# Mutations at the interface of a nanobody and a Holliday junction resolvase

The surface covered by this nanobody is a largely helical face of the Holliday junction resolvase from Mycobacteriales, where charged and nonpolar side chains lie together, bordered by loops. All structures, and all judgements of whether a mutation strengthens, weakens or preserves binding, are computed rather than measured.

Target sequence: MRSVFVPGVPAPQGSKSFKGRRGGKAILIESSKAVGPWRERVALAAHSNAPGLSDGPVGIDLTFILPRPKSTPKRKPTPPATKRPDIDKLARAILDALTGVWFTDDSTVIDLRATKRIAEPDETTGVLITIKERTND

Starting nanobody, the first lead: EVQLVESGGGLVQPGGSLRLSCAASGFLFIVYVMSWVRQAPGKGLEWIGRIKLYGSTDYNPSLQSLVTISRDNSKNTLYLQMNSLRAEDTATYYCARNGYGRSGELDYWGQGTTVTVSS

Predicted starting complex, target first:
Amino acid sequence: MRSVFVPGVPAPQGSKSFKGRRGGKAILIESSKAVGPWRERVALAAHSNAPGLSDGPVGIDLTFILPRPKSTPKRKPTPPATKRPDIDKLARAILDALTGVWFTDDSTVIDLRATKRIAEPDETTGVLITIKERTND
Amino acid sequence: EVQLVESGGGLVQPGGSLRLSCAASGFLFIVYVMSWVRQAPGKGLEWIGRIKLYGSTDYNPSLQSLVTISRDNSKNTLYLQMNSLRAEDTATYYCARNGYGRSGELDYWGQGTTVTVSS
């Protein structure tokens, strides 16, 4: 079992648009402005702090800690995270970032649990990621 | 901006060896799979191989005995060692970055470096 906390503002995967041509011509990479740097942070954290590929089935547990909305000052109770980004798109970005870092193929992720919530006051935003190697119980 | 700059091409005699380099910048090199591809004059693209994050490699089976891919993450540099070169290895050699996720699609390419194998 390995865990890593990756600080930052979680970004959703879901903007994979048309990839432009290559070979000296301009390439349009519109969807990577926020999610690309986020996936790099996640991949680096996993690679640097908890390296190792798992070959067998794995379980993944994700806790997303999202920024407080400006409409929710510190003194008010923390609301549930009921607005975008969507949790499945947040999870997709993490699974993509971990491919080649913690597992060779995300088809081996047989158990996925994800939660998202708004940060408490003074809480660092980011994602807590746990991988568990799953030998068939 | 993502940049890949190949170097080390040139004229080499048959049977010779050559090491190509690819300097990477504008992205976090260590977390990307990297590939080499070549194109002989008048021919299509031929994938040579790739090196993954922990150093393991996959090669085109037809080239496996002739090439070795390595990386130096401290220098953001990808290498291609070629041995026992023949005239048919004359080509432009490209460094390319593999995209994230399940696809092996190559999303950024260098300008290429030309290798000519001739006596």

Numbering runs sequentially along each chain, following no antibody scheme. Residues belong to the binder unless assigned to the target.

## Y54L

Given Y54L, predicted binding drops sharply. In CDR2, Y54 rests against target H47, P51, L53 and V101 and hydrogen-bonds to the backbone of target G52 and V101. The variant cannot be placed reliably, probably because leucine supplies neither the broad ring nor the hydroxyl.

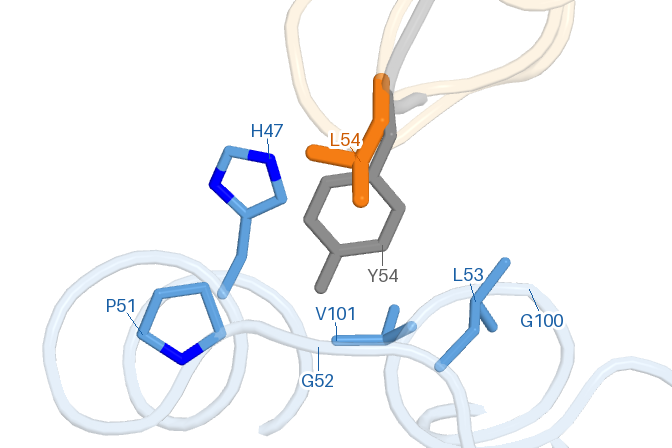
Y54L laid onto the earlier pose, with the old side chain gray, the new one orange, and target residues, including H47, G52 and V101, blue. The close-ups each come from a single predicted structure, whose polar contacts are dashed; the description keeps to bonds found in a majority of the models.

## V31W/Y32K/G101R

The computed verdict on V31W/Y32K/G101R is that binding deteriorates greatly. In CDR1, V31 lies against target A43 and L44 and Y32 hydrogen-bonds to target E40, while G101 in CDR3 grazes target D96 and T99. No dependable complex emerges. Larger side chains at 31 and 101 may crowd the interface, but the effects are not separated here.

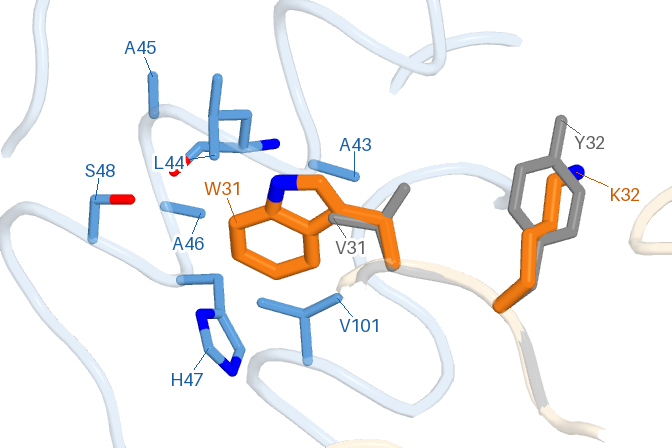
V31W and Y32K laid onto the earlier pose, near target A43, L44 and H47.

## Y108R

The modelled interaction of the Y108R variant keeps roughly the strength of the current lead. Y108 in CDR3 only brushes target I29, and arginine finds no lasting partner, suggesting a peripheral position. The starting design remains the lead.

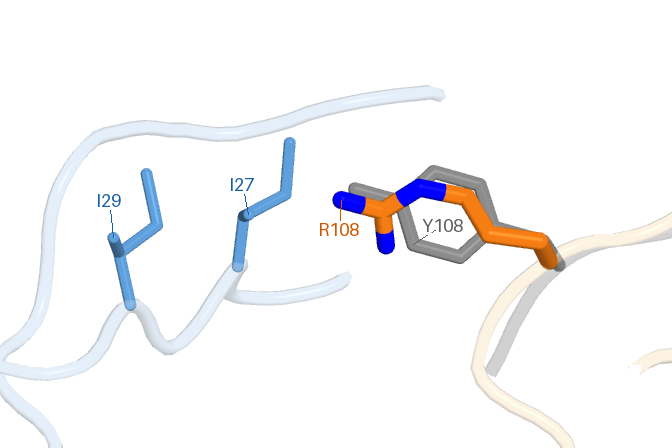
Y108R beside target I27 and I29.

## Y100F

Introduced into the current lead, Y100F produces a large predicted gain in binding. The CDR3 tyrosine lies against target R39, whereas phenylalanine also reaches target E40, A43 and D96, and G101 gains a backbone-to-backbone hydrogen bond with target D96. Removing the hydroxyl plausibly lets the ring and its loop settle more closely. Y100F is carried forward.

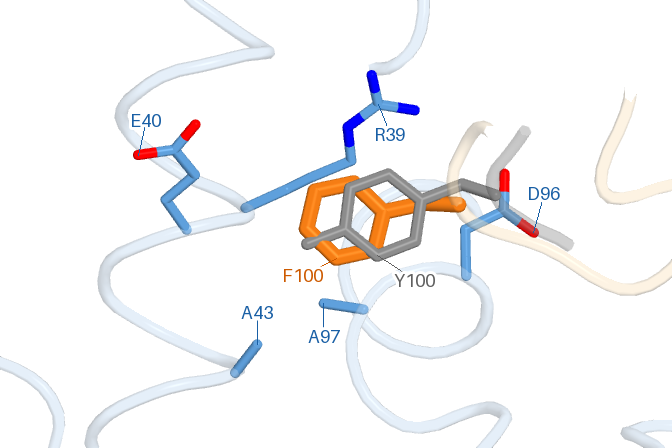
Y100F among target R39, E40, A43 and D96.

## G101R

In predicted binding, G101R makes the nanobody far inferior to the current lead. The backbone bond to target D96 gives way to glancing contact with target Q13 and K16, the binder shifts, and framework L45 leaves target G23. The close approach of this loop probably depends on glycine's small size or flexibility.

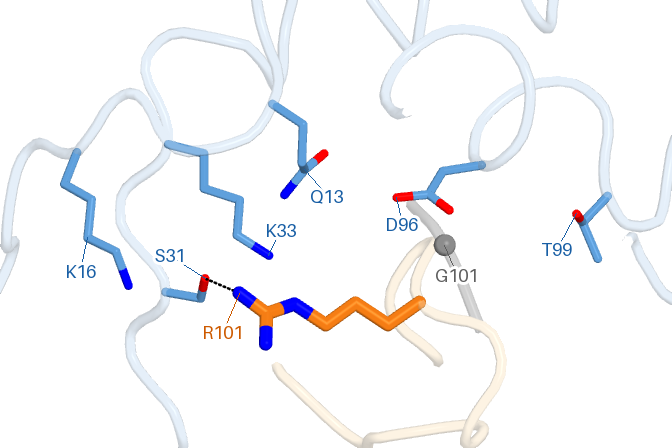
G101R with target Q13, K16 and D96.

## I30S/F100Y/D107K

With I30S/F100Y/D107K, computed binding falls steeply. Serine shortens the CDR1 side chain that meets target H47, tyrosine restores the less favorable ring at 100, and lysine reverses a CDR3 charge near target I27 and L28. The variant has no trustworthy placement. F100Y probably contributes, given the earlier single mutation, although the others may too.

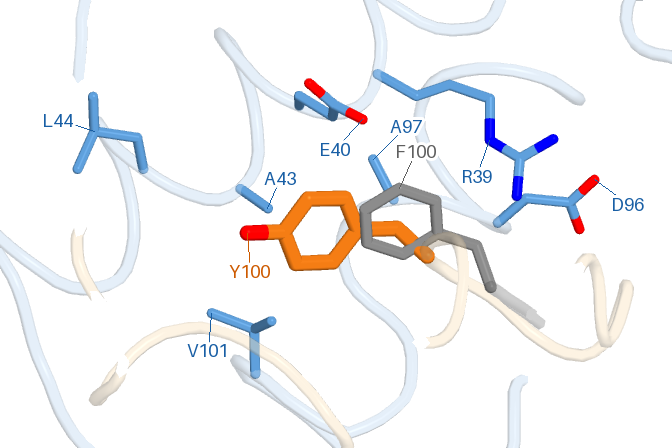
F100Y with target R39, E40, A43 and D96.

## V31I/Y54N/R102H

For V31I/Y54N/R102H, the prediction is that binding deteriorates severely. The mutations add bulk beside target A43 and L44, remove the ring at 54, and replace the CDR3 arginine that forms a salt bridge with target D105. Without a credible model of the complex, the loss cannot be assigned to any one of them.

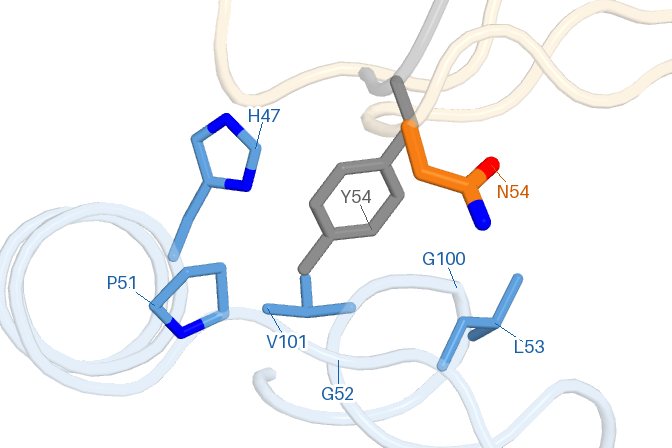
Y54N facing target H47, P51, G52 and V101.

## L28Y/L53V/S103T

The interaction made by the L28Y/L53V/S103T variant is predicted to gain strength over the current lead. In CDR1, Y28 preserves leucine's backbone hydrogen bond to target E40 and its packing against target E40 and L44. In CDR2, V53 only skims target H47, on which leucine rests, and neither residue at 103 in CDR3 holds a contact.

Elsewhere, V31 now reaches target H47, Y54 packs against target G52, and F100 meets target A97, while framework L45 and W109 lose target G23 and R22. The loops may therefore seat more snugly. All three mutations are carried forward.

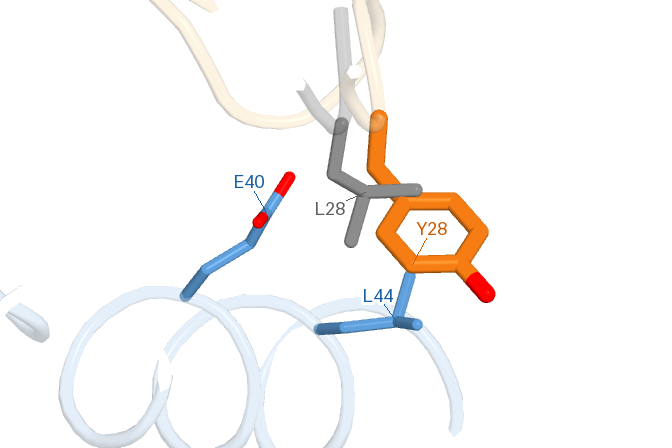
L28Y beside target E40 and L44.

## V53L/F100E/R102Y

Placed in the new lead, V53L/F100E/R102Y produces a large loss in modelled binding. Leucine returns at 53, the arginine paired with target D105 disappears, and a carboxylate replaces the ring beside target E40 and D96. Repulsion from this acidic surface is plausible, but the bound arrangement is uncertain and no mutation is isolated.

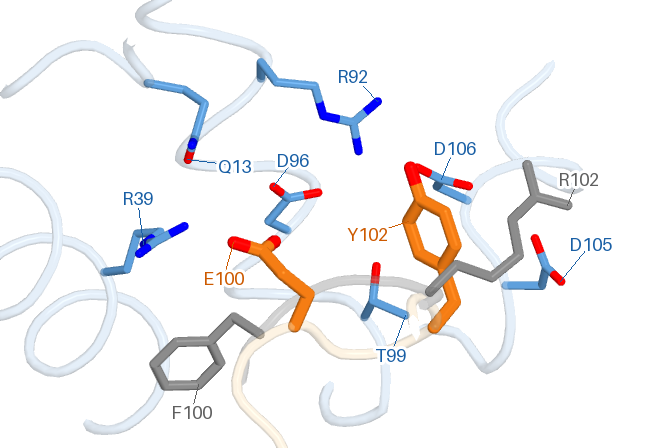
F100E and R102Y laid onto the earlier pose, near target R39, D96 and D105.

## T103S

In terms of predicted binding, T103S presumably leaves the nanobody on par with the current lead. Neither residue engages the target steadily, although the binder shifts and R102 loses its packing against target D105. The earlier gain thus probably owes more to L28Y, L53V or both. The lead keeps T103.

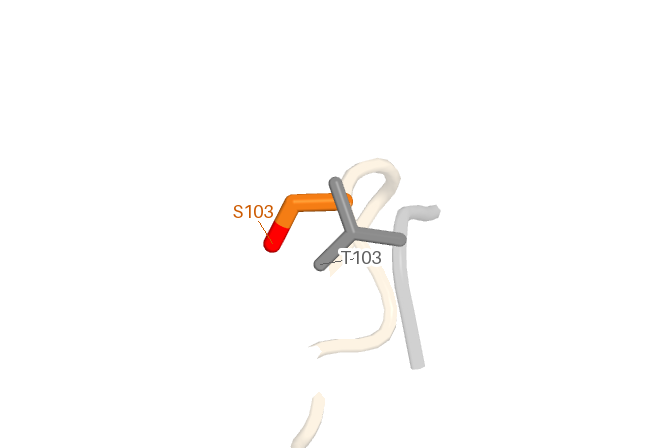
T103S, with no target residue close enough to be drawn.

## Y28T/V31I/Y54L

Given Y28T/V31I/Y54L, binding is expected to drop heavily. The variant gives up the rings at 28 and 54, enlarges the residue facing target A43, L44 and H47, and finds no convincing position on the target. Y54L, damaging alone in the starting design, may be enough to explain this.

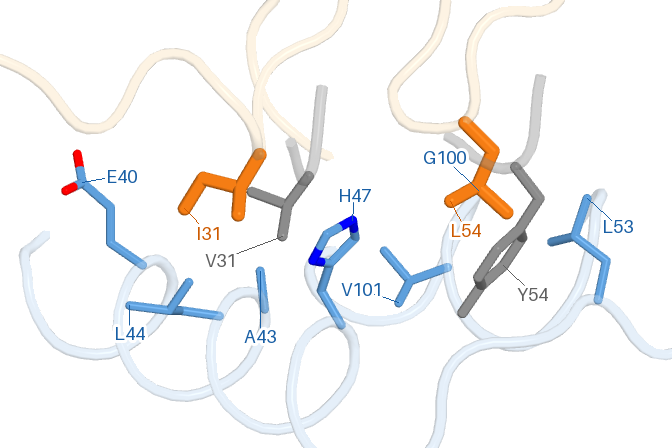
Y54L and V31I with target A43, L44, H47 and V101.

## V53P/Y54F/G101R

The conclusion for V53P/Y54F/G101R is that predicted binding deteriorates markedly. Proline constrains the CDR2 backbone, and phenylalanine lacks the hydroxyl available to bond with the backbone of target G52 and V101. No reliable complex results, but because G101R is harmful alone, this variant cannot establish the value of that hydroxyl.

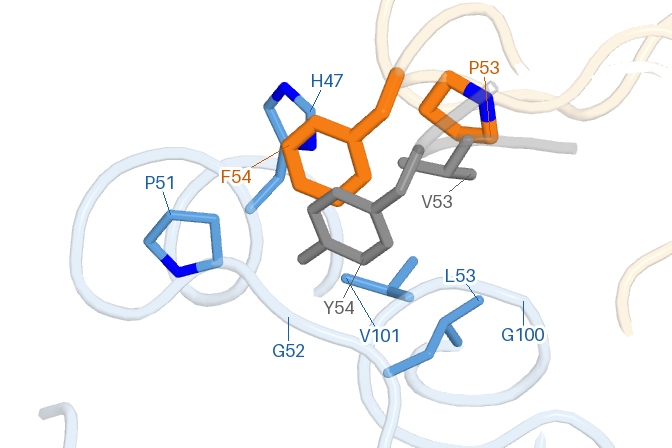
Y54F and V53P near target H47, G52 and V101.

## I30V/F100H/R102N

The computed interaction of the I30V/F100H/R102N variant stays about as strong as that of the current lead. V30 has only a light touch on target L44 and H47, and H100 retains packing against just target A43 and A97. N102 trades the salt bridge for hydrogen bonds to target D105 and D106, which may offset the reduced packing. These mutations are not retained.

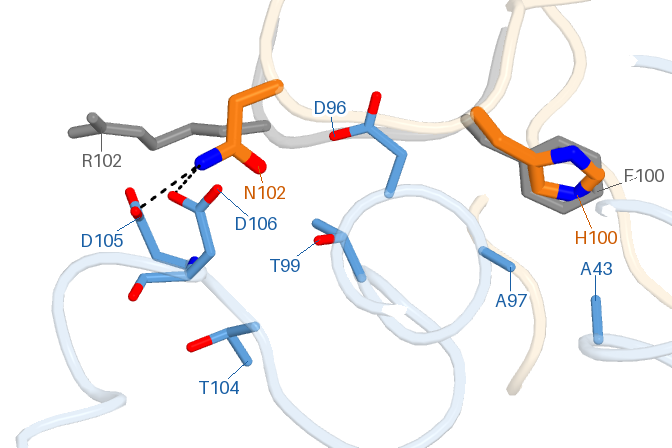
F100H and R102N with target A43, A97, D105 and D106.

## F27E

Introduced into the current lead, F27E produces a large predicted loss in binding. F27 in CDR1 scarcely meets target E40, so its contacts do not explain why the variant lacks a dependable placement. Glutamate might be repelled by target E40, or the phenylalanine might support the shape of its own loop.

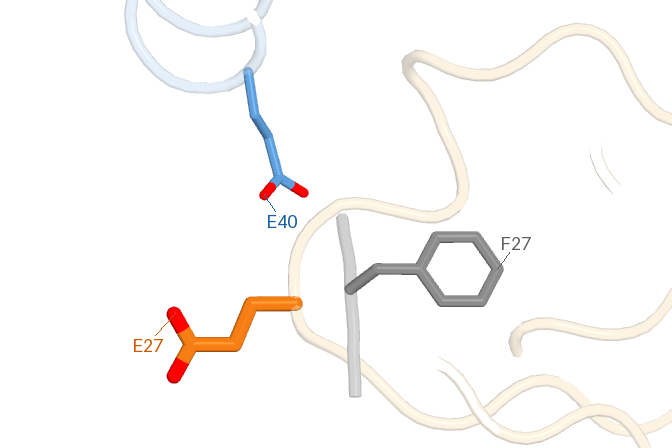
F27E laid onto the earlier pose, beside target E40.

## Y32D

As a binder, the Y32D variant is expected to be far inferior to the current lead. Y32 lies against target E40, and aspartate would replace that ring contact with a negative charge near another carboxylate. Lost packing and repulsion are both plausible, although the variant's bound geometry is unresolved.

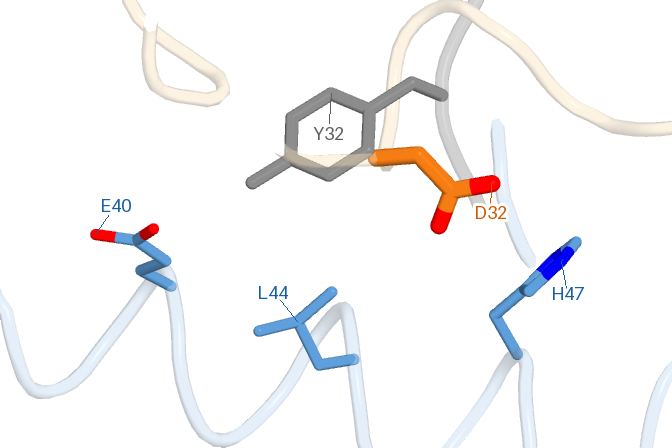
Y32D with target E40, L44 and H47.

## F100Q

With F100Q, predicted binding rises. Phenylalanine spreads its contacts over target R39, E40, A43, D96 and A97, whereas glutamine concentrates on target R39, packing against it and hydrogen-bonding to both its backbone and its side chain. A neutral amide appears to suit these charged surroundings well enough to outweigh the lost packing. F100Q is carried forward.

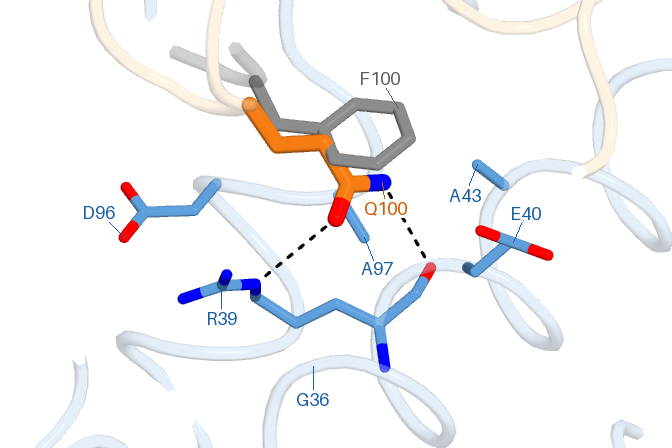
F100Q among target G36, R39, E40 and D96.

## Y28R/Y54T/E105I

For Y28R/Y54T/E105I, the computed result is that binding deteriorates substantially. Arginine replaces the ring lying on target E40 and L44, threonine is probably too short to span the contacts of Y54, and isoleucine removes a CDR3 charge that lightly meets target K16 and L28. The complex cannot be modelled with confidence, and the individual contributions remain unknown.

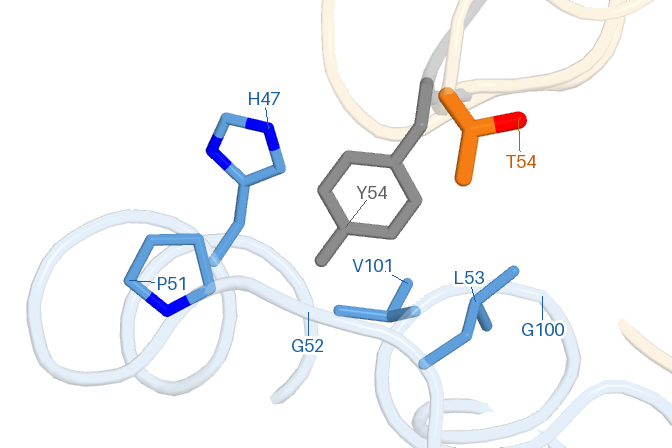
Y54T laid onto the earlier pose, near target H47, P51 and V101.

## The final design: L28Y/L53V/Y100Q/S103T

The best design of the series carries L28Y/L53V/Y100Q/S103T. It is predicted to bind far better than the start, and its interface is modelled with confidence.

Final sequence: EVQLVESGGGLVQPGGSLRLSCAASGFYFIVYVMSWVRQAPGKGLEWIGRIKVYGSTDYNPSLQSLVTISRDNSKNTLYLQMNSLRAEDTATYYCARNGQGRTGELDYWGQGTTVTVSS

CDR1 covers the target helix bearing E40, L44 and H47, CDR2 reaches the adjoining loops, and CDR3 bonds to target R39 and D96. In addition, the G104 backbone hydrogen-bonds to target K25, and framework L45 and W109 rest against target R22.

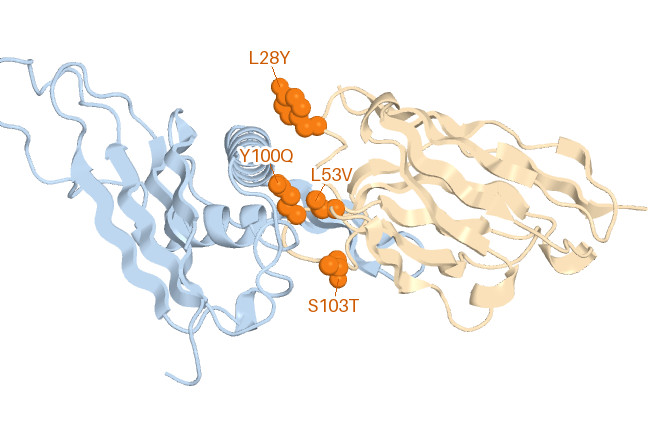
The final complex, with the target pale blue, the binder pale orange, and side chains that differ from the start as orange spheres.

## What the target asks of a binder

The predictions favor tyrosine at 54, combining ring packing around target H47 with hydrogen bonds to loop backbone. Along the target helix, they favor nonpolar residues at 30 and 31 and aromatic residues at 27 and 32, with Y28 and V53 supported only in combination.

In CDR3, they favor a neutral side chain at 100, preferably glutamine bonding to target R39, with phenylalanine next and tyrosine well behind. Glycine at 101 allows the backbone bond to target D96. Position 102 appears suited to a hydrogen-bond donor for target D105, either arginine or, in one combination, asparagine. Positions 103 and 108 tolerate the mutations tried.

The predictions argue against leucine at 54, arginine at 101, and acidic residues near target E40, clearly at 27 and 32 and possibly at 100.